# A minibinder for a DUF3841 domain-containing protein

The target is a DUF3841 domain-containing protein from the Terrabacteria group.

Target sequence: MPAFPIIKARPADAAPRGRMGYDISADRLLLHTIQTEEAFEGLLSDGVLVPDISRAEPLHADAYDWMFRQMAARLPTAGDGAIWLWAQIRRRELVELCRLSSGEVLLTCRVPRKRVLLSHFGDWHSVLNRTPHVLELPGESDEDYGARLDCIFDDVDARILAAGVPRDAGYRHWPVALRTELEQSWEFVLEPVNYGRYESWQATVHCLREDDVVEAVRIER

Starting binder sequence: MRRFYIRYGIIVEIDEEDLERLRPGRSYVSAEAEYRGERVRVRLVVFKKRGGFLKVYVQAIEPL

Predicted structure:
């Protein structure tokens, strides 16, 4: 018998009410993840859920590799991939994700902070898209920021072209100096203290334990 | 139509009226794009500021 309730609910009722994940500095983090029924049953039978690295999207392999290197460097745990969870997300957005996830399981977990690497969800997409993270300047208009981004991105593309690298080449083929600059800029993605408290935050762990789970909701149609 | 260049060689065109209708914050948009000379469907994540400025990223590529 699991030590936590397992219920069924439609998407609008599956997501917890109230503000979700708002204290990302706590010693134990309240995290949410949607998992397949198969993954959930494996968690129950094995007591642990490990990532299935065979399902990694090839387009984003370099970004996932960067995240795994950050996890390995920063966490006291070990593993060959990540379980992805929400550390902070608006309820409405989680409900929308549940609507896309009929027949899957929403897990609410309480996980020791030391096992968790947090990343800013929006800026994680800079890593996914091999884009430098570019901070806005104080007082900068959206138009001026956009123009400055275009110039920076054009410079990145020019440097790749000058090195003779095809546009669809893997990230490892990019010039070393360029990759170093990009990865330095990506460190801000992992710094929740540098962002406002209303930003969406994701979490990665090497595994999820059955003892981490406080509630499971099988998502109905 | 508005065109977005995605760094690993994806060019996406999105209807400007669809972008204008998005509320500020995060939205998901499905669009057709060209990647390596093939037409694909992409799922985009769009971050919109209150002033209308957009950041558009590819989250996934799917076959048509």
């Amino acid at each position: 018998m699991p030590a936590f309730p397992i219920i069924k609910a439609r998407p609008a009722d599956a997501a917890p009410r109230g503000r979700m994940g708002y204290d990302i500095s706590a010693d134990r983090l309240l995290l949410h993840t949607i998992q397949t029924e198969e993954a959930f049953e494996g968690l129950l039978s094995d007591g642990v859920l490990v990532p299935d690295i065979s399902r990694a999207e090839p387009l984003h392999a370099d970004a996932y590799d960067w995240m795994f290197r950050q996890m390995a460097a920063r966490l006291p745990t070990a593993g060959d991939g990540a379980i992805w969870l929400w550390a902070q997300i608006r309820r409405r957005e989680l409900v929308e994700l549940c609507r896309l996830s009929s027949g899957e399981v929403l897990l609410t977990c309480r996980v020791p902070r030391k096992r968790v690497l947090l990343s800013h969800f929006g800026d994680w997409h800079s890593v996914l898209n091999r884009t430098p993270h570019v901070l806005e300047l104080p007082g900068e208009s959206d138009e001026d920021y956009g123009a400055r981004l275009d110039c920076i991105f054009d410079d990145v593309d020019a440097r790749i072209l000058a090195a003779g690298v095809p546009r669809d080449a893997g990230y490892r083929h990019w010039p070393v100096a360029l990759r170093t600059e990009l990865e330095q800029s990506w460190e801000f993605v992992l710094e929740p203290v540098n962002y406002g408290r209303y930003e969406s935050w994701q979490a990665t762990v090497h595994c999820l334990r059955e003892d981490d789970v406080v509630e499971a909701v099988r998502i109905e149609r | 139509m508005r065109r977005f260049y995605i760094r690993y060689g994806i060019i996406v065109e999105i209807d400007e009226e669809d972008l204008e209708r998005l509320r500020p914050g995060r939205s998901y948009v499905s669009a057709e794009a060209e990647y390596r000379g093939e037409r694909v469907r992409v799922r985009l994540v769009v971050f919109k500021k209150r002033g209308g400025f957009l950041k558009v990223y590819v989250q996934a590529i799917e076959p048509l």

Every structure and effect on binding described here is a computed prediction, presumably a reasonable one, and none is a measurement.

## The binder's fifth strand

The first candidate carries Y57S, and with this substitution in the sequence, affinity is predicted to be lower. Serine keeps a hydroxyl group on the binder's fifth strand but gives up the aromatic ring. Neither the starting binder nor this variant can be placed reliably on the target, so no contacts can explain the difference. The starting sequence remains the working design.

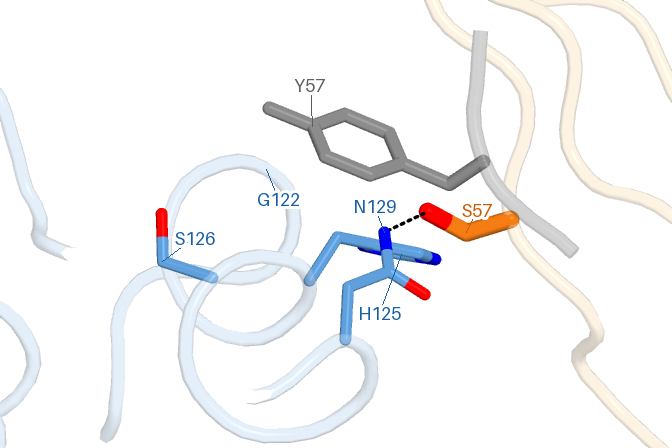
Y57S, with the old side chain in gray, the new one in orange, and target residues Gly122, His125, Ser126 and Asn129 in blue. Dashes in these pictures mark polar contacts in a single prediction; only those that persist from model to model count as bonds in the text.

The binder with V58L is expected to bind the target far more avidly than the working design. With valine it has no well-defined position on the target, whereas with leucine it settles into place, and the backbone of Leu58 forms a hydrogen bond to target Asn129. Valine has the same backbone groups, so the side chain presumably acts indirectly: leucine reaches farther and branches farther from the main chain, which may seat the strand better. V58L enters the working design.

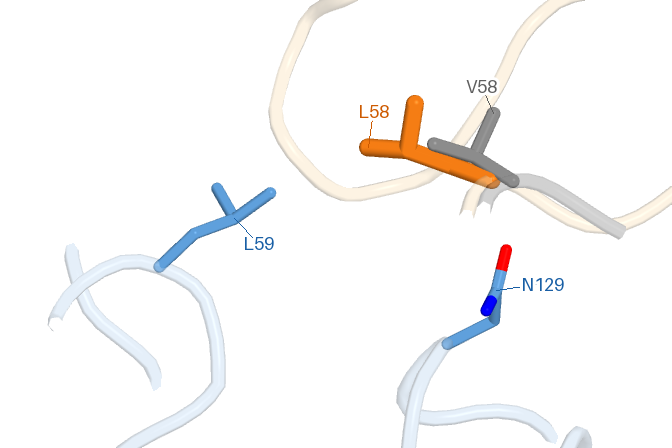
V58L beside target residues Leu59 and Asn129.

## Charged and aromatic contacts with the target's helices

If K49E is engineered into this binder, the target is predicted to find it a much looser partner. Lys49, on the binder's fourth strand, forms salt bridges with target Glu136 and Asp142 and lies against the latter. Glutamate brings a negative charge to this acidic patch, probably turning attraction into repulsion, and the complex loses its defined arrangement. Lys49 stays.

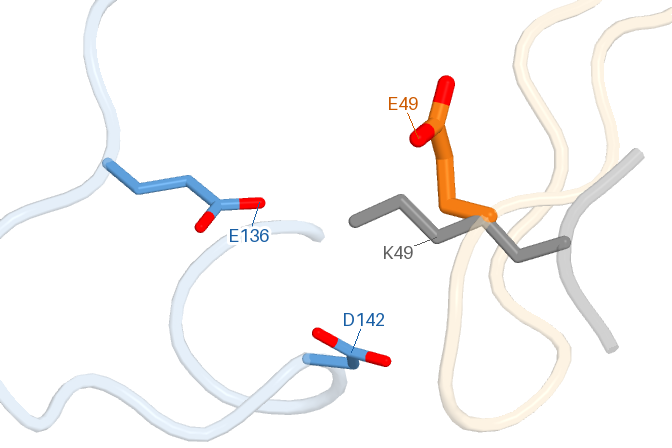
K49E with the target's Glu136 and Asp142.

Once Y57F is in the sequence, computed affinity is far lower. The binder's Tyr57 rests against target His125 and Asn129, but the phenylalanine variant has no dependable placement. Only the hydroxyl group has been removed, which suggests that these polar neighbors suit a ring with a polar tip, although no specific hydrogen bond accounts for it. Tyrosine is retained.

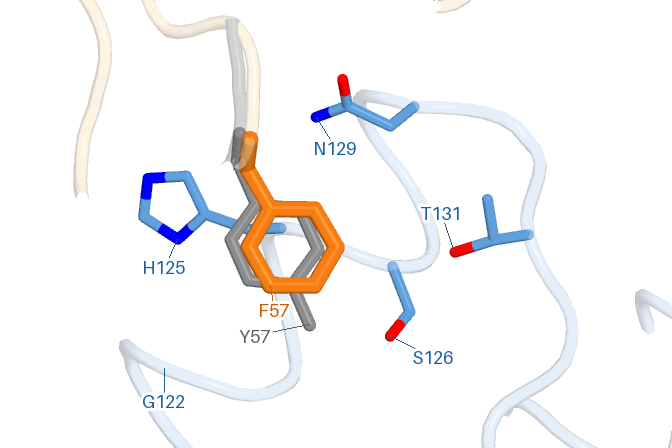
Y57F among target residues Gly122, His125, Ser126, Asn129 and Thr131.

With R23T, the binder is expected to hold the target much less avidly than the working design. Arg23 sits in a binder loop close to target Arg92, a pairing of like charges that looks unfavorable. Yet the short, neutral threonine leaves the binder without a clear position on the target. The contacts do not explain this result, and Arg23 is kept.

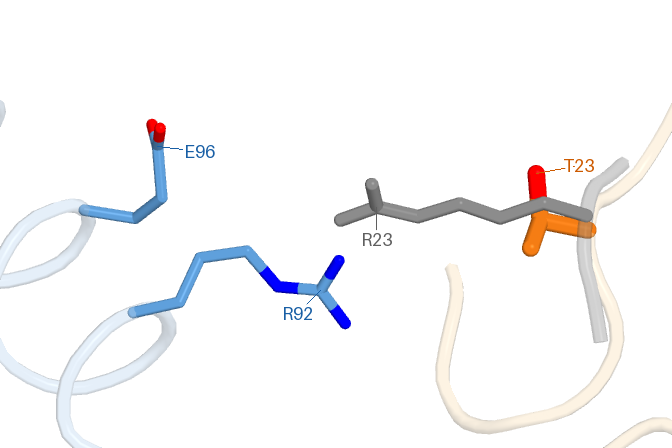
R23T near target Arg92 and Glu96.

V45H is predicted to give the target a far looser partner. Val45, on the binder's fourth strand, presents a small nonpolar surface to target His125. Histidine is larger and more polar and may fit that space poorly; with it, no convincing complex emerges. The substitution is set aside.

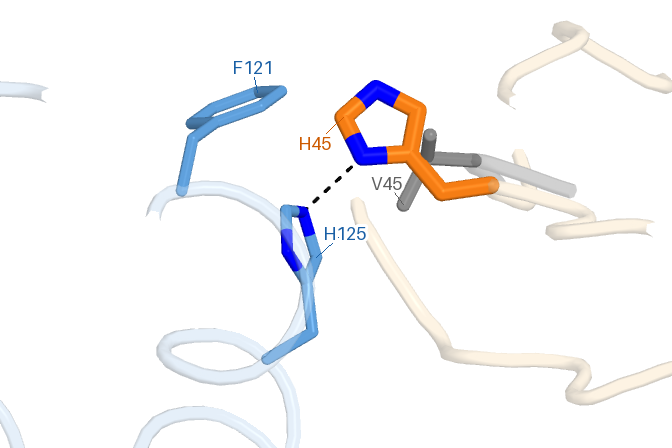
V45H alongside target Phe121 and His125.

With K49H in the sequence, predicted affinity falls steeply. The salt bridges from binder Lys49 to target Glu136 and Asp142 give way to an uncertain binding arrangement. Histidine is shorter than lysine and mostly uncharged at neutral pH. Taken with K49E, this suggests that avoiding a negative charge is not enough, and that the patch calls for a positive group with sufficient reach. The working design keeps its lysine.

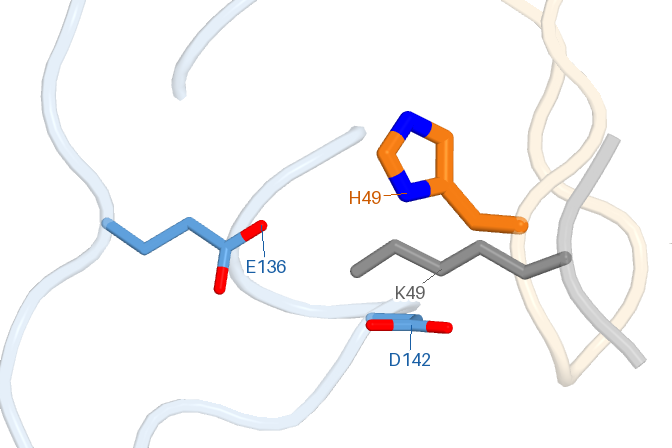
K49H next to target residues Glu136 and Asp142.

The F53Y binder is expected to bind far less avidly than the working design. Phe53, on its fifth strand, lies along a target helix at Asp142, Tyr145 and Gly146, where glycine's lack of a side chain lets a ring approach closely. The tyrosine variant cannot be positioned with any assurance. Its hydroxyl may crowd the helix or be buried without a partner, and Phe53 remains.

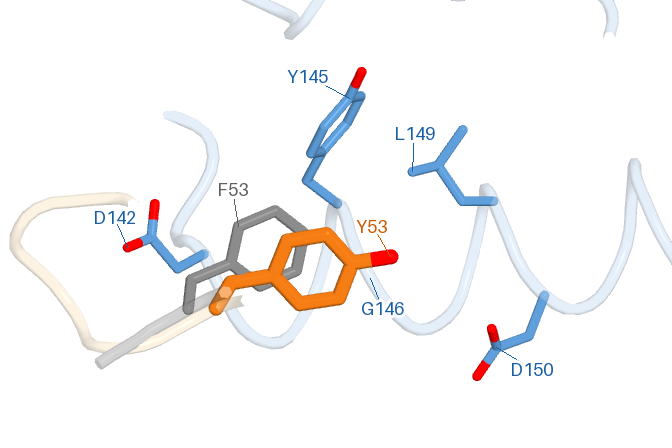
F53Y with target Asp142, Tyr145, Gly146, Leu149 and Asp150.

## The binder's sheet and the target's loops and helices

If Y35I is introduced, the target is predicted to find the binder a looser partner. On the binder's third strand, tyrosine and isoleucine alike only graze target Leu59. Elsewhere, binder Ile6 gains contact with target Asn129, while binder Tyr8 meets target Ile160 and hydrogen-bonds to the backbone of target Val165. These gains leave the decline unexplained, and show that added contacts need not make a better design. Tyr35 is retained.

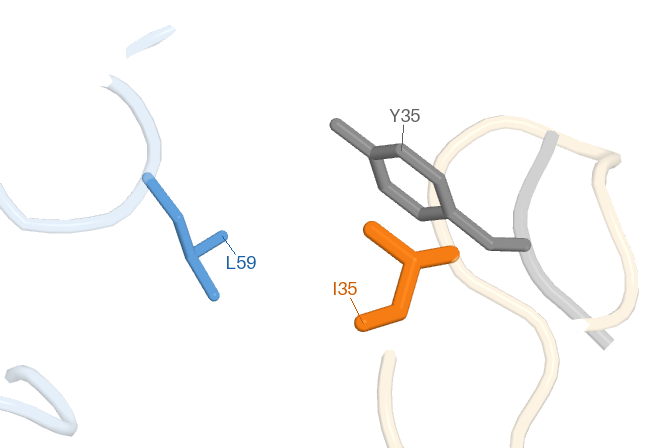
Y35I and the target's Leu59.

Once G9S, F53R and K55I are all in the sequence, affinity is expected to be much lower. In the working design, Gly9 on the second strand forms a main-chain hydrogen bond with the backbone of target Arg167. Binder Phe53 covers the helix around target Tyr145, and binder Lys55 both leans on that tyrosine and hydrogen-bonds to it.

The triple variant has no settled position and is dropped. Serine may restrict a backbone that needs glycine's freedom, arginine replaces a nonpolar ring with a charge, and isoleucine's side chain cannot form a hydrogen bond. Any of these could contribute.

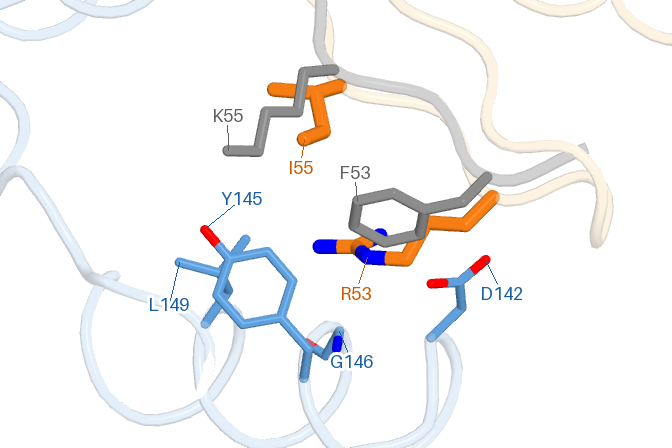
F53R and K55I beside target Asp142, Tyr145, Gly146 and Leu149.

The binder with Y57H is predicted to bind much less avidly than the working design. Where Tyr57 lies against target His125 and Asn129, histidine yields no trustworthy arrangement. Serine, phenylalanine and histidine have now each fared worse than tyrosine, albeit serine in the starting background. A reasonable inference is that the site favors the six-membered ring and its hydroxyl together, and Tyr57 stays.

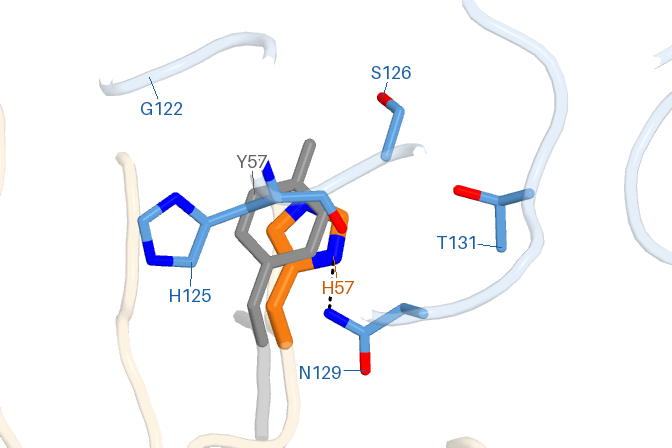
Y57H amid the target's Gly122, His125, Ser126, Asn129 and Thr131.

Engineering R7Q, G9Q and Y35V into the binder makes it a looser partner in the prediction. Beforehand, Arg7 on its first strand forms a salt bridge with target Asp157, hydrogen-bonds to the backbone of target Phe153, and rests against that residue and Trp174. Binder Gly9 pairs with the backbone of target Arg167, and binder Tyr35 brushes target Leu59.

Afterward the binder sits differently. Its Gln7 contacts target Phe121 and Trp124, hydrogen-bonding to Trp124 and, through its own backbone, to target His125. Its Gln9 lies against target Glu57 and bonds to that residue's backbone, while its Val35 meets target Leu100. The new arrangement appears less favorable, but no one substitution can be blamed, and none is carried forward.

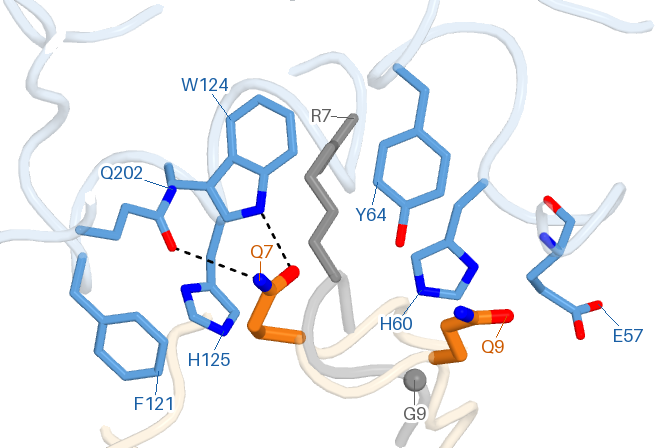
R7Q and G9Q, with the old binder superimposed on the new pose, among target residues including Glu57, Phe121, Trp124 and His125.

## The surface around target Phe121, His125 and Asn129

With R26F in the sequence, predicted affinity is higher. Arg26, on the binder's third strand, lies against target Glu93 and Phe121 and forms a salt bridge with the glutamate. Phenylalanine gives up that bridge but keeps both neighbors, extends to target Trp86, Ile89 and Ser200, and hydrogen-bonds to Glu93 through its backbone. Covering this largely nonpolar patch seems to be worth more than the ion pair.

Other contacts appear as well: binder Tyr8 with target Asn129, binder Tyr28 with target Leu97, and a hydrogen bond from the backbone of binder Pro24 to target Arg92. R26F joins V58L in the working design.

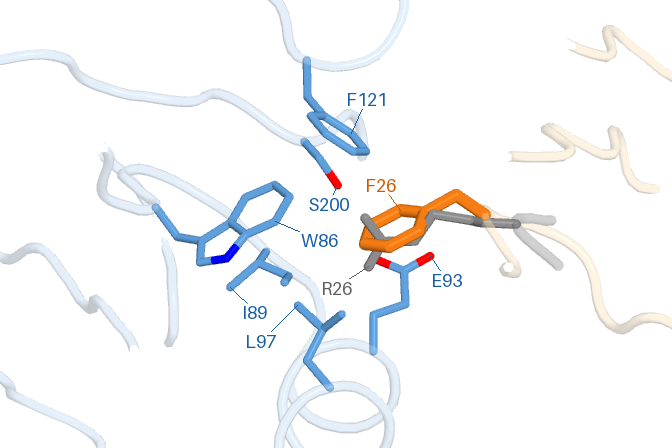
R26F with target residues Trp86, Ile89, Glu93, Leu97, Phe121 and Ser200.

The binder with I6Y, F47H and L58M is expected to bind about as avidly as the working design. Binder position 6 only skims target Asn129 with either side chain. Met58, like Leu58, touches target Leu59 and keeps the backbone hydrogen bond to Asn129. On the fourth strand, however, His47 does not maintain the contacts that Phe47 makes with target Phe121, Gly122 and His125.

Meanwhile, binder Ile10, Val45 and Gln59 gain contact with target Leu59, Phe121 and His125, respectively. Binder Arg7 leaves target Thr131, and binder Tyr8 loses both its contact with target Asn129 and its hydrogen bond to the backbone of target Leu128. Gains and losses may cancel, and the set is not adopted.

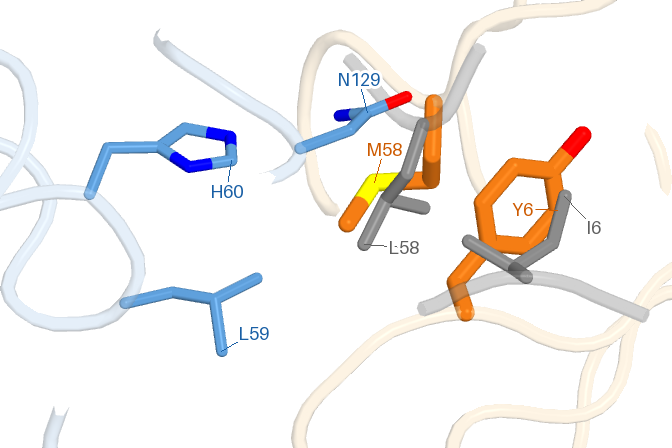
L58M and I6Y near target Leu59, His60 and Asn129.

If Y5K is built in, the target is predicted to find the binder an essentially unchanged partner. Tyr5, on the binder's first strand, has no persistent contact with the target, whereas lysine forms a salt bridge with target Asp157. Binder Arg7, however, loses its own bridge to Asp157 and its contact with target Thr131, and instead hydrogen-bonds to target His60 and the backbones of target Leu59 and Leu128. Binder Tyr8 loses its bond to the Leu128 backbone. One positive group appears simply to replace another at the aspartate, and the working design keeps Tyr5.

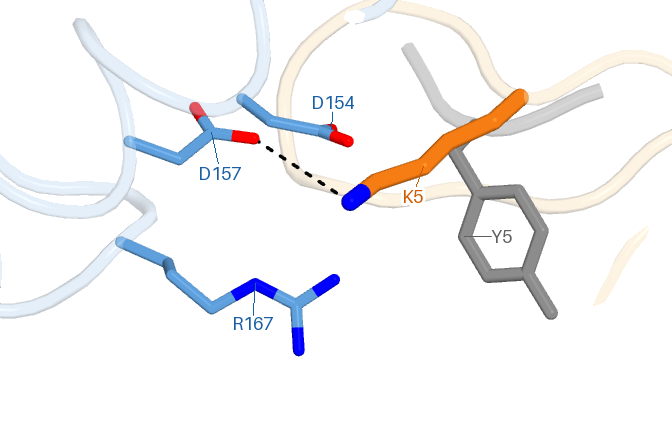
Y5K with the target's Asp154, Asp157 and Arg167.

Once Q59L is in the sequence, affinity is computed to be higher. Gln59, on the binder's fifth strand, hydrogen-bonds to target His125 and, through its backbone, to target His60. Leucine keeps only the backbone bond. Binder Tyr8 shifts its hydrogen bond from the backbone of target Leu128 to that of target Leu59 and leaves Asn129, while binder Arg7 loses contact with target Thr131.

These contacts offer no clear reason for the gain, though leucine may be cheaper to withdraw from water than glutamine. Q59L is carried forward.

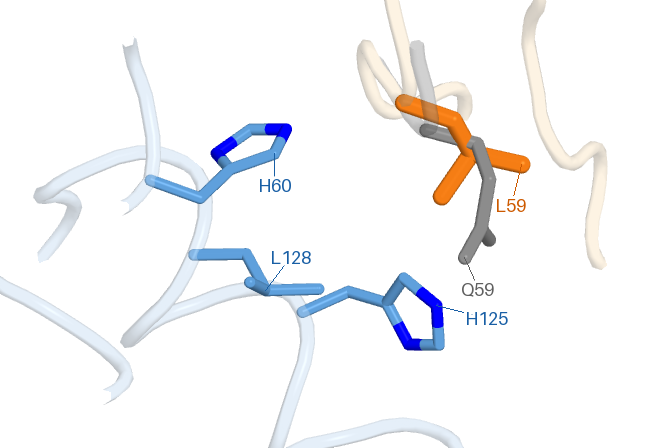
Q59L beside target His60, His125 and Leu128.

The binder with R7A, V45I and G51S is predicted to bind more avidly than the working design. Its Arg7 had hydrogen bonds to the backbones of target Asn129 and Arg130, a salt bridge with Asp157 and contact with Trp174; alanine merely rests against Asn129. Binder Ile45 keeps valine's contact with target His125 and also reaches Phe121. In a binder loop, Ser51 hydrogen-bonds to target Asp142, where glycine had no lasting contact.

Fuller nonpolar packing and the new hydrogen bond may outweigh the loss of a flexible arginine's interactions, but the contributions cannot be separated. All three substitutions enter the working design.

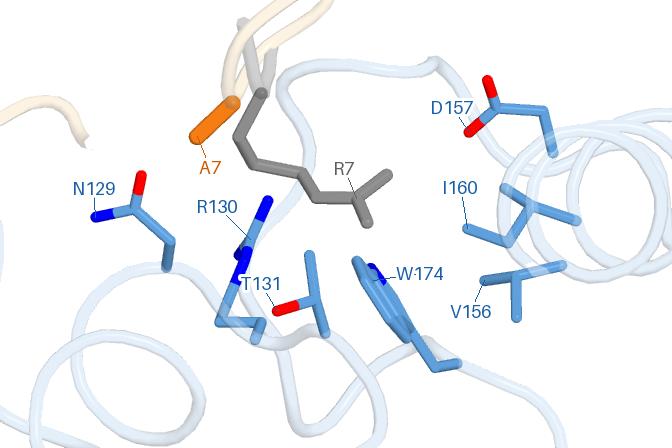
R7A among target residues including Asn129, Arg130, Asp157 and Trp174.

If R36H, F47S and L58M are introduced together, the target is expected to find the binder a far looser partner. Arg36, in a binder loop, lies against target Asp168 and forms a salt bridge with it, whereas histidine offers only a hydrogen bond. Binder Ser47 loses the phenylalanine's hold on target Phe121, Gly122 and His125. Binder Met58 preserves leucine's contacts and adds target His60. Elsewhere, binder Tyr8 leaves target Asp168 and bonds to His60 and the Leu128 backbone, and binder Tyr28 leaves target Leu100.

L58M and a loss of contact at position 47 both occurred in an earlier candidate that came out about even. Suspicion therefore falls on the lost salt bridge or on serine's small size, though neither is tested alone. The set is rejected.

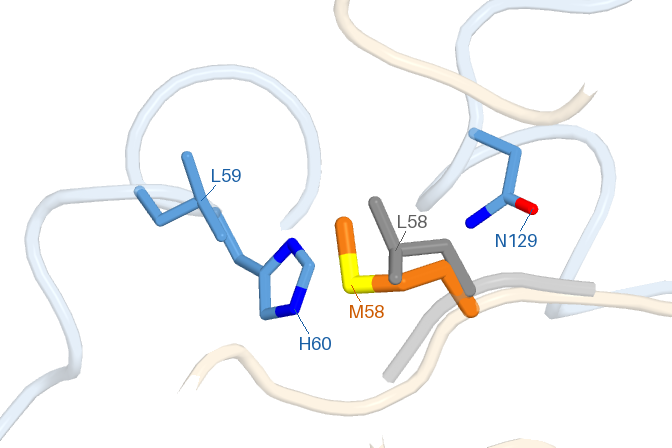
L58M with target residues Leu59, His60 and Asn129.

## The interface as a whole

The best design in the series carries R7A, R26F, V45I, G51S, V58L and Q59L. It ranks far above the starting binder, and its interface is predicted with confidence.

Final binder sequence: MRRFYIAYGIIVEIDEEDLERLRPGFSYVSAEAEYRGERVRVRLIVFKKRSGFLKVYLLAIEPL

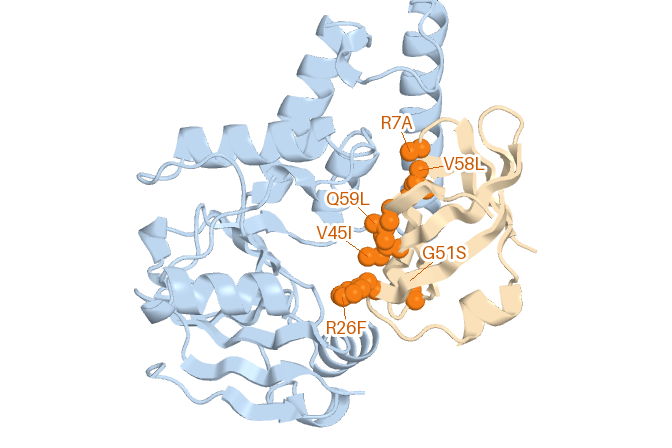
The final complex, with the target in pale blue, the binder in pale orange, and side chains that differ from the start as orange spheres.

The predictions favor a binder that presents its fourth and fifth strands to the target. Leucine is preferred over the starting residues at binder positions 58 and 59, whose backbones bond to target Asn129 and His60. The aromatic preferences are specific: phenylalanine at 26 for the patch around target Trp86, Ile89 and Phe121, phenylalanine at 53 for the helix at target Gly146, and tyrosine at 57 beside target His125 and Asn129. The target's acidic Glu136 and Asp142 favor lysine at binder position 49. The binder's Ala7, Arg36, Ile45, Phe47, Ser51 and Lys55 also belong to the favored interface, although their support comes from combined substitutions.

The predictions disfavor removing the binder's positive charge at 49, adding a hydroxyl at 53, trimming the tyrosine at 57 or placing histidine at 45. They also favor keeping binder Arg23 and Tyr35, whose contacts alone would make them look dispensable.